Student: The site on this bacterial flavodoxin is mostly polar loops, with acidic side chains beside a few aromatic ones. How can a minibinder grip groups that water already suits so well?

The target is: MSKIGIYYGSTTGNTQEVAEEIAKKLNVDKSDLHDVAKANSDFSSYSTILFGSSTLGFGDLQDDWEDYIGKVKSADLSGKKVALFGCGDSSSYSDTFCDAVGKIYQTVKDKGCQLIGQVSTEGYTYDSSEALVNGQFVGLLIDNDNESDMTDERISNWVENLKKEI

The starting binder is: DLVEMMAIHFLNHAPKVIARIKKQGKPKEYAKIIKELQKNGEKAQAILDEFRASGGKMSPAQKAARIAELKKMNKAAPQ

Predicted structure:
């Protein structure tokens, strides 16, 4: 069975709650749910890694991720499966919706890992996102400010599809 | 104008973030963030009022200072 590690960066708890719900649905133990503010970059125990970030300001990485991203750049991701997730506001920040997820994608895409968990843009309203690559979102994008009624279904569907790719 | 746009963005977004934090049920853990967002709401309103009172004619130096303040404030209010 594949061992899964979840690494999240969260400022106000929004992305942390999403990470915790994903962990629950994937039966990921608390010891494998890591806050990037405190995490190391030894991924050797995991065959699958989930990276999650909130987006700050007009498209920036979450603060703890600003420090952590360099550790990811230096890490060996060869042979790993990587899935991405994050939170954003598709109304107030329609031009930079979940850009942090796109920035993490750009960091990991050439590190020998297999990106999994891409999501259709169907049902989303936004103007632009760095997480949009080749017509799909590179991960799960959650908007608890404007579309909170869709969050449970978005997480559940993503996890069920992700289980098929792990 | 960038000053007005960024001030309005913060004033519209920060209350959403505060409301979201209060619904999470851990008010003590995030009380400092809520107070900082409220304080920055007052600053953003003051900047907007200053810009509008000037008729949109702030000097380049004033605009640069206000843009820098607003960038910091918006960065502290996650999407």
């Amino acid at each position: 069975m594949s061992k899964i590690g979840i690494y999240y960066g969260s400022t106000t708890g929004n992305t942390q709650e999403v990470a915790e719900e994903i962990a629950k649905k994937l039966n990921v133990d608390k010891s494998d749910l890591h806050d990037v503010a405190k995490a190391n970059s030894d991924f050797s125990s995991y065959s699958t890694i989930l990276f999650g970030s909130s987006t700050l300001g007009f498209g920036d990485l979450q603060d703890d991720w600003e420090d952590y991203i360099g550790k990811v750049k230096s890490a060996d991701l060869s042979g790993k499966k990587v899935a991405l997730f994050g939170c954003g506001d598709s109304s107030s920040y329609s031009d930079t919706f979940c850009d942090a997820v796109g920035k993490i994608y750009q960091t990991v895409k050439d590190k020998g890992c297999q990106l999994i968990g891409q999501v259709s843009t169907e049902g989303y309203t936004y103007d632009s996102s760095e997480a949009l690559v080749n017509g799909q979102f590179v991960g799960l994008l959650i908007d608890n400010d404007n579309e909170s009624d869709m969050t449970d279904e978005r997480i559940s569907n993503w996890v069920e599809n992700l289980k098929k790719e792990i | 104008d960038l000053v007005e746009m960024m001030a309005i963005h913060f004033l519209n977004h920060a209350p959403k973030v505060i409301a979201r934090i209060k619904k999470q049920g851990k008010p003590k853990e995030y009380a400092k963030i809520i107070k900082e967002l409220q304080k920055n709401g007052e600053k953003a309103q003051a900047i907007l009022d200053e810009f509008r009172a000037s008729g949109g004619k702030m000097s380049p130096a004033q605009k640069a200072a206000r843009i820098a303040e607003l960038k910091k404030m918006n960065k502290a209010a996650p999407q």

Tutor: It has to replace that water with well-placed partners. Every structure and outcome here is predicted, not measured. Mutations are always in the binder, and each mutant is compared with the working design, the best so far.

Student: Binder I33, in helix 2, rests against target T12. Does I33L loosen the hold?

Tutor: No, the predicted hold is firmer, and I33L enters the working design. Leucine only grazes T12, while binder K75 gains a salt bridge to target D63. The local contact doesn't explain the gain.

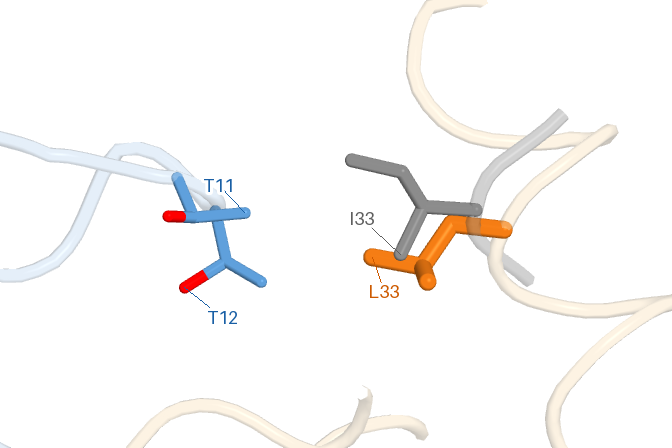
I33L beside target T11 and T12, with the old side chain gray, the new one orange and target residues blue. The close-ups each come from a single predicted structure, whose polar contacts are dashed; the text counts only contacts that most of the models share.

Student: In helix 1, H13 hydrogen-bonds to target D89 and lies against Y93. K16 pairs with target D89, bonds to S92 and N146, and touches D145. Does H13N+K16E lose affinity?

Tutor: Yes, predicted affinity falls sharply, and no reliable complex emerges. Glutamate probably repels the aspartates, though H13N may contribute.

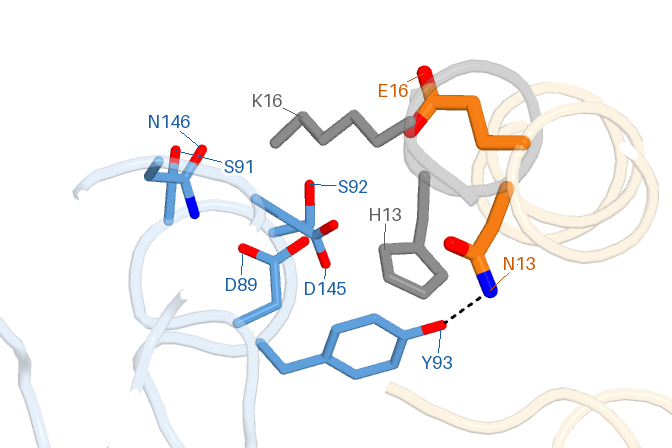
H13N+K16E near target D89, S92, Y93 and D145.

Student: K26, in a binder loop, just brushes target E17. Does K26N strengthen binding?

Tutor: No, modelled binding is much weaker. Asparagine makes no lasting contact, and binder H13, K16 and R20 each lose a hydrogen bond. Losing charge near an acidic surface may matter, but so faint a contact hardly explains it.

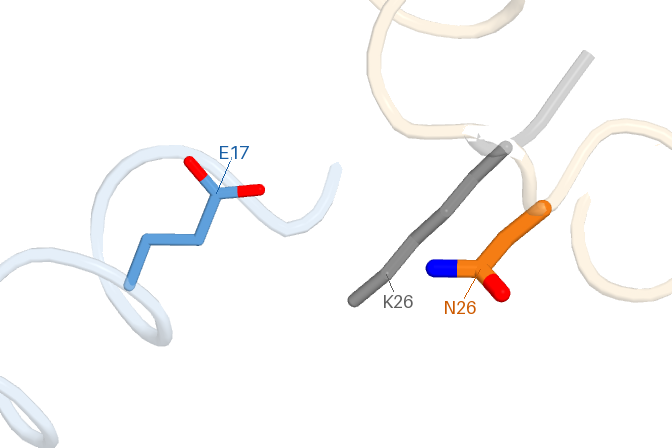
K26N near target E17.

Student: R20, in helix 1, bonds to target T12, touches N14 and forms a salt bridge with D145. Does R20Y reduce the hold?

Tutor: Yes, greatly, in the prediction, leaving no dependable pose. Tyrosine presumably cannot replace arginine's charge and flexible reach.

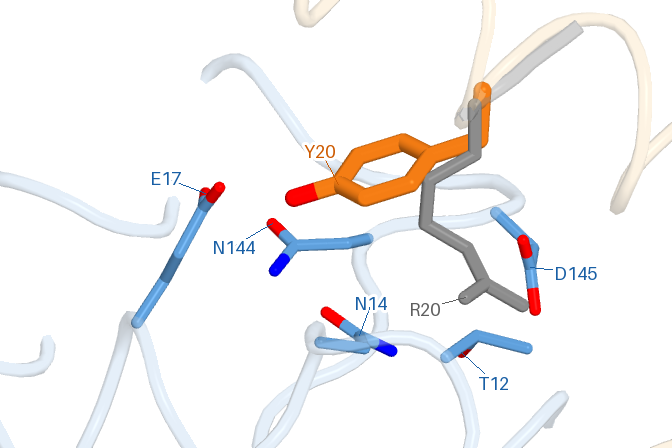
R20Y laid onto the earlier pose, near target T12, N14 and D145.

Student: Also in helix 1, H9 touches target F58 and Y93 and bonds to the S92 backbone, while V17 skims T12 and D145. Does H9Y+V17H cost affinity?

Tutor: Yes, the predicted loss is large, and the binder finds no convincing position. Either larger side chain might crowd the interface.

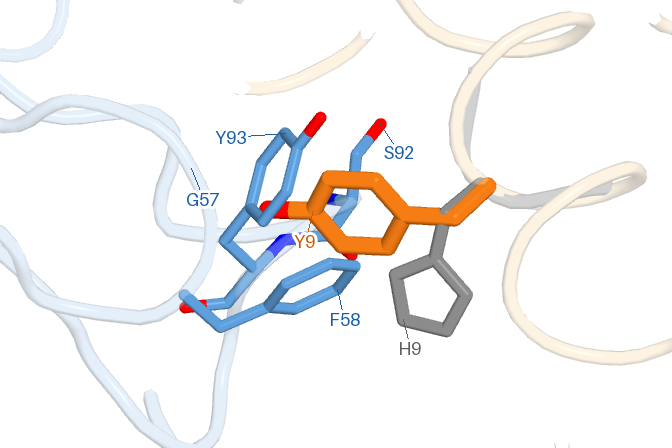
H9Y laid onto the earlier pose, near target F58, S92 and Y93.

Student: Binder N12 grazes target S92. The terminal Q79 nestles against target T55, G88, D89 and Y93, bonding to the T55, G57 and D89 backbones. Does N12S+Q79L bind more strongly?

Tutor: No, it is predicted to bind far more weakly. The serine bonds to target S92, but leucine has no stable contact, plausibly because it lacks the amide that suits this polar pocket.

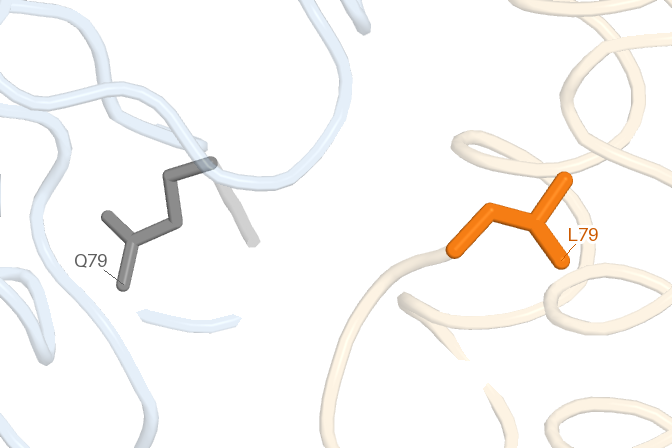
Q79L with the old binder laid onto the new pose, and no target residue close enough to draw.

Student: L33F+Q79D changes that same glutamine and the leucine grazing target T12. Does the grip slacken?

Tutor: Yes, the computed grip is weaker. Phenylalanine settles against T12, but aspartate only brushes the target's loops and neighboring residues. It is shorter and cannot donate side-chain hydrogen bonds, which may be the trouble.

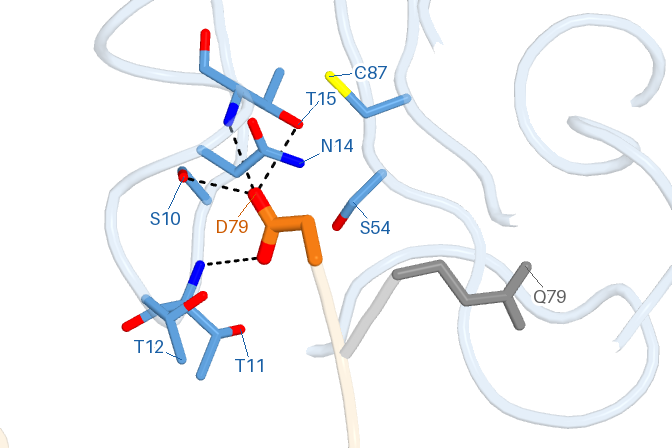
Q79D near target T12, N14, S54 and C87.

Student: H13N+R20F replaces the binder's partners for target D89 and D145. Is affinity lost?

Tutor: Yes, heavily, by prediction, with no trustworthy pose. Phenylalanine cannot form a salt bridge, which fits the R20Y result, but asparagine's share remains unknown.

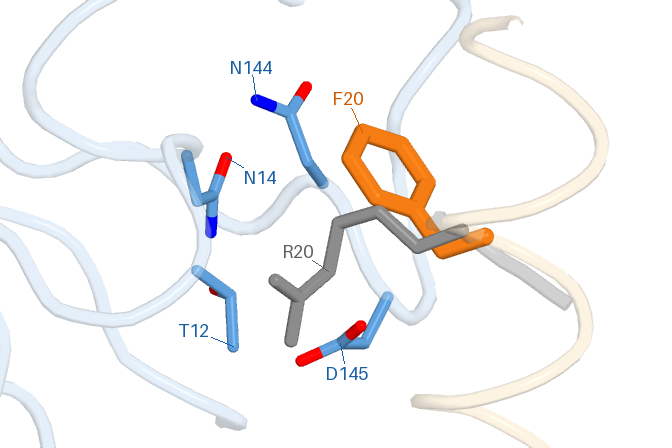
R20F laid onto the earlier pose, near target T12, N14 and D145.

Student: K75, in helix 3, touches target L56 and pairs with D63, and binder N12 sits lightly on target S92. Does N12T+K75I improve binding?

Tutor: No, predicted binding weakens greatly, and the placement becomes uncertain. Isoleucine may suit an acidic patch poorly, though the mutations aren't separated.

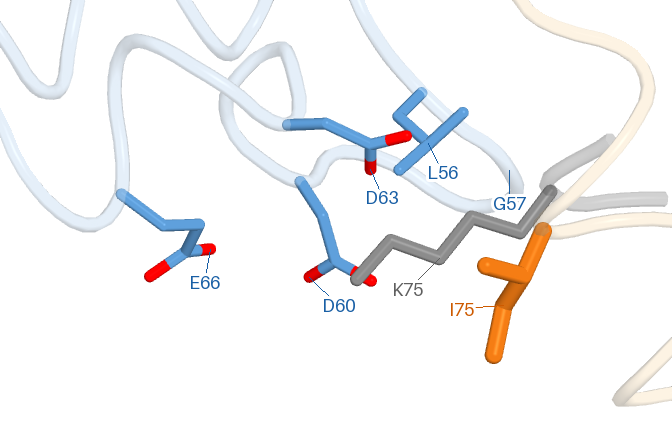
K75I near target L56, D60 and D63.

Student: Binder H9 lies against target F58 and Y93 and bonds to S92. N74, in helix 3, touches F58 and bonds to Y93. Does H9R+N74H reduce the hold?

Tutor: No, the modelled hold is firmer, and both join the working design. Arginine keeps the S92 backbone bond and reaches target D95 for a salt bridge. Histidine keeps the Y93 bond and packs against both rings. Either could help. Binder K75 also switches from target D63 to D60.

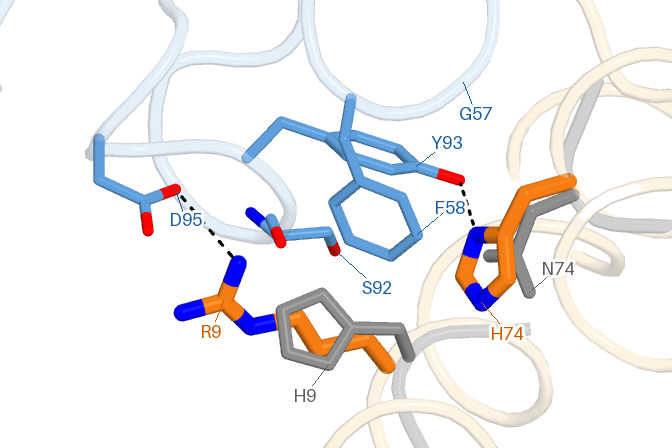
H9R+N74H near target F58, S92, Y93 and D95.

Student: Binder L33 still grazes target T12, and R66, in helix 3, has no lasting contact. Does L33V+R66K lose affinity?

Tutor: No, it gains predicted affinity, and both are carried forward. Valine also only grazes T12 and lysine stays off the target, so the contacts offer no explanation.

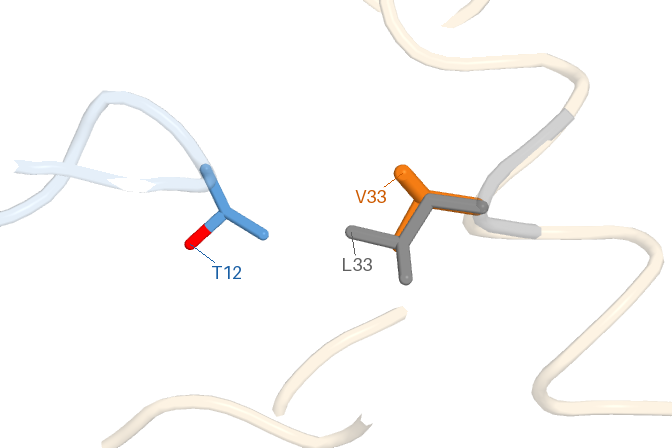
L33V beside target T12.

Student: In helix 1, M5 has no regular target contact, and Q24 leans on target E17. Does M5K+Q24K give stronger binding?

Tutor: No, computed binding weakens. K24 touches E17 without a salt bridge, K5 finds no partner, and binder H13 loses its packing against target D89. Extra positive charge alone seems insufficient.

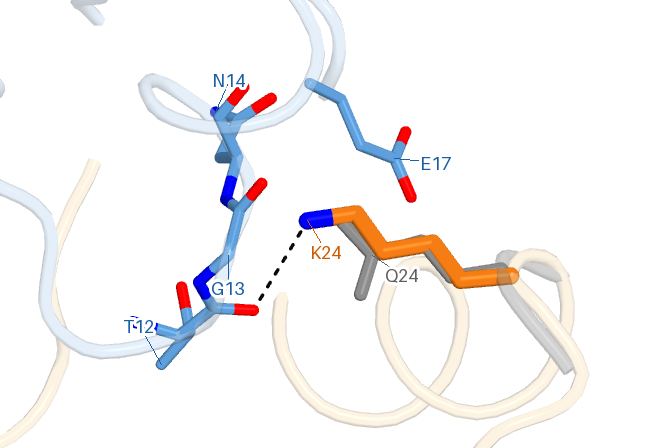
Q24K near target N14 and E17.

Student: Binder R9 pairs with target D95. Y30, in helix 2, covers target T12 and bonds to the G13 backbone. Does R9F+Y30A loosen the hold?

Tutor: Yes, the predicted hold is far looser. Phenylalanine merely brushes target S92, alanine loses contact, and binder K75 loses its salt bridge. Any of these losses could contribute.

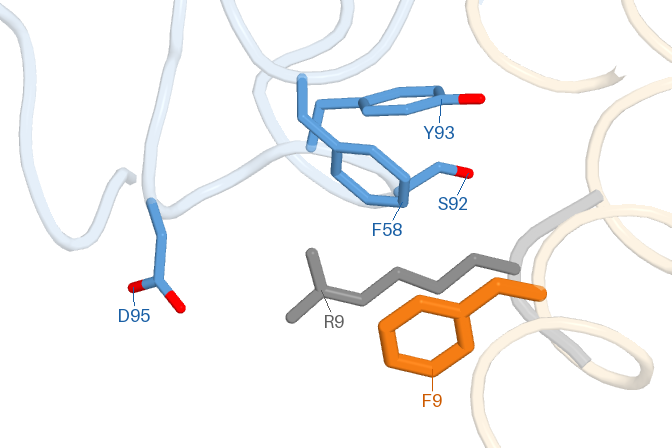
R9F near target F58, S92, Y93 and D95.

Student: K16A+Y30Q changes that tyrosine and the lysine that bonds to target D89, S92 and N146. Does affinity drop?

Tutor: Yes, steeply, in the model. Alanine keeps only a contact with target D145, and glutamine scarcely reaches T12. Losing both a polar network and a broad ring is the likely cost.

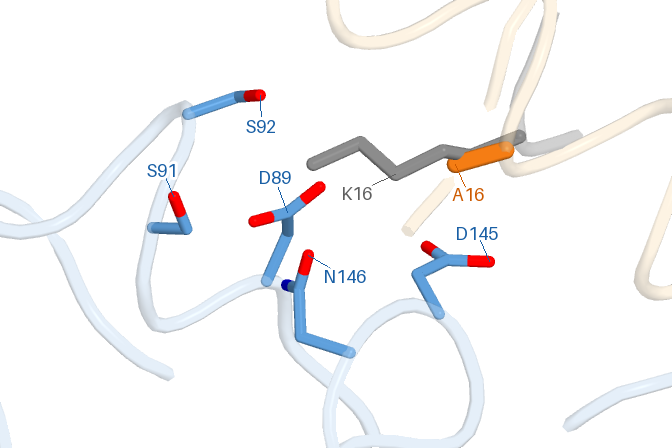
K16A near target D89, S92, D145 and N146.

Student: Binder H13 and Q79 both touch target D89 and Y93. Does H13K+Q79L bind more tightly?

Tutor: No, it is expected to bind much less tightly. K13 pairs with target D89 and D145, but binder K16 and R9 lose their salt bridges, so the lysines may compete. L79 stays in the pocket this time, keeping the backbone bond to target T55 but not the bonds to G57 and D89.

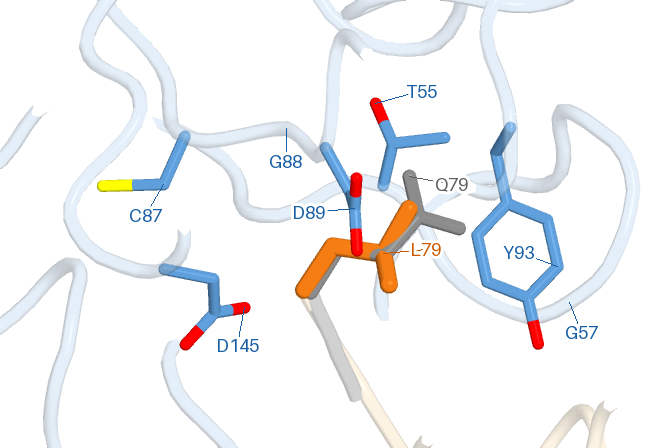
Q79L near target T55, G57, D89 and Y93.

Student: Binder K16 and R20 form salt bridges with target D89 and D145. Does K16I+R20A reduce the hold?

Tutor: Yes, the predicted reduction is large. Isoleucine only rests on D145, and alanine loses touch. Both aspartates lose a charged partner, the probable cause.

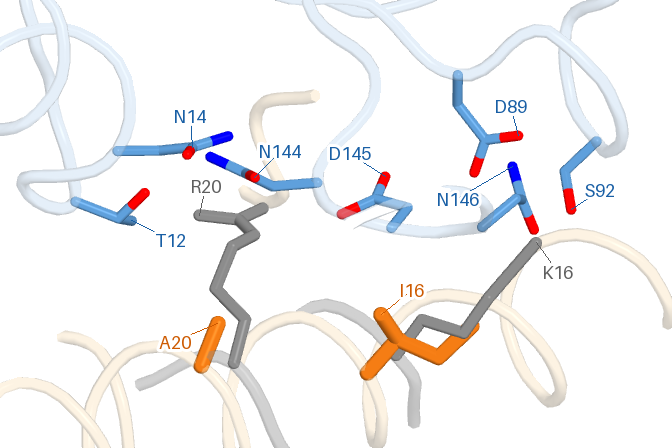
K16I+R20A near target T12, D89, S92 and D145.

Student: H13L+R20S replaces the histidine on target D89 and the arginine spanning T12 and D145. Does it lose affinity?

Tutor: Yes, a great deal by prediction, and no credible pose remains. Leucine cannot bond to D89, and serine is probably too short to span that gap.

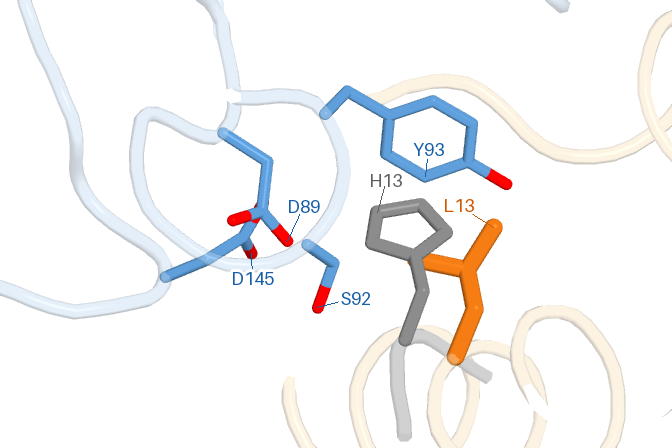
H13L near target D89, S92, Y93 and D145.

Student: R9K+H13W changes the binder's partners for target D95 and D89. Does binding strengthen?

Tutor: No, predicted binding is far weaker. Lysine bonds to the target's S92 backbone instead of D95. Tryptophan covers D89, S92 and Y93 without histidine's hydrogen bond. Packing apparently doesn't make up for those polar pairings.

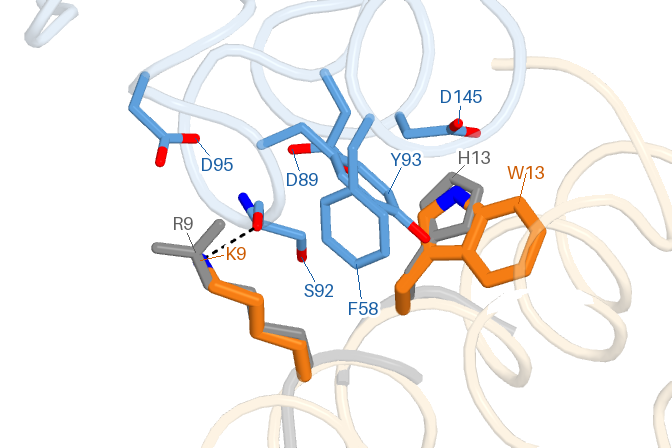
R9K+H13W near target D89, S92, Y93 and D95.

Student: Which design comes out best overall?

Tutor: The one carrying H9R+I33V+R66K+N74H relative to the start. Its predicted binding is far better, with a confidently modelled interface.

Its sequence is: DLVEMMAIRFLNHAPKVIARIKKQGKPKEYAKVIKELQKNGEKAQAILDEFRASGGKMSPAQKAAKIAELKKMHKAAPQ

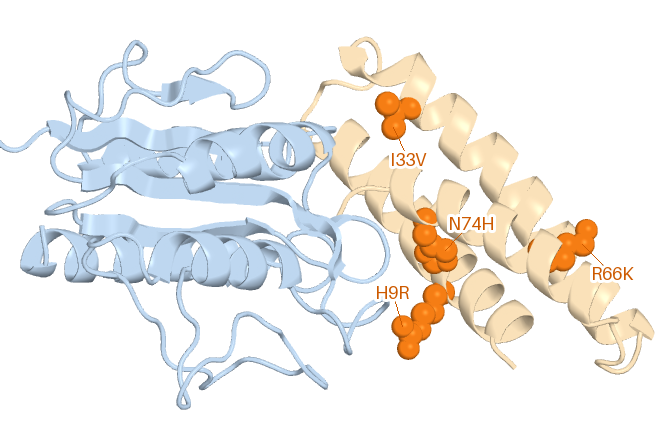
The final complex, with the target pale blue, the binder pale orange and side chains that differ from the start as orange spheres.

Student: So what does this target want from a binder?

Tutor: The predictions favor positive side chains placed to meet particular target aspartates: R9 for D95, K16 for D89, R20 for D145 and K75 for D60. They favor binder histidines that both pack and hydrogen-bond, H13 at target D89 and Y93, and H74 at F58 and Y93. Binder Y30 covers target T12, with a modest aliphatic residue at 33 nearby, while the amide of binder Q79 suits the pocket lined with target backbone groups.

They disfavor shortening those charged side chains or making them hydrophobic, bringing acids into the site, and adding lysines without a free partner. Binder K26 is also best kept, despite its faint contact. Most mutations come in pairs, so the single-position evidence is clearest for binder 20, 26 and 33.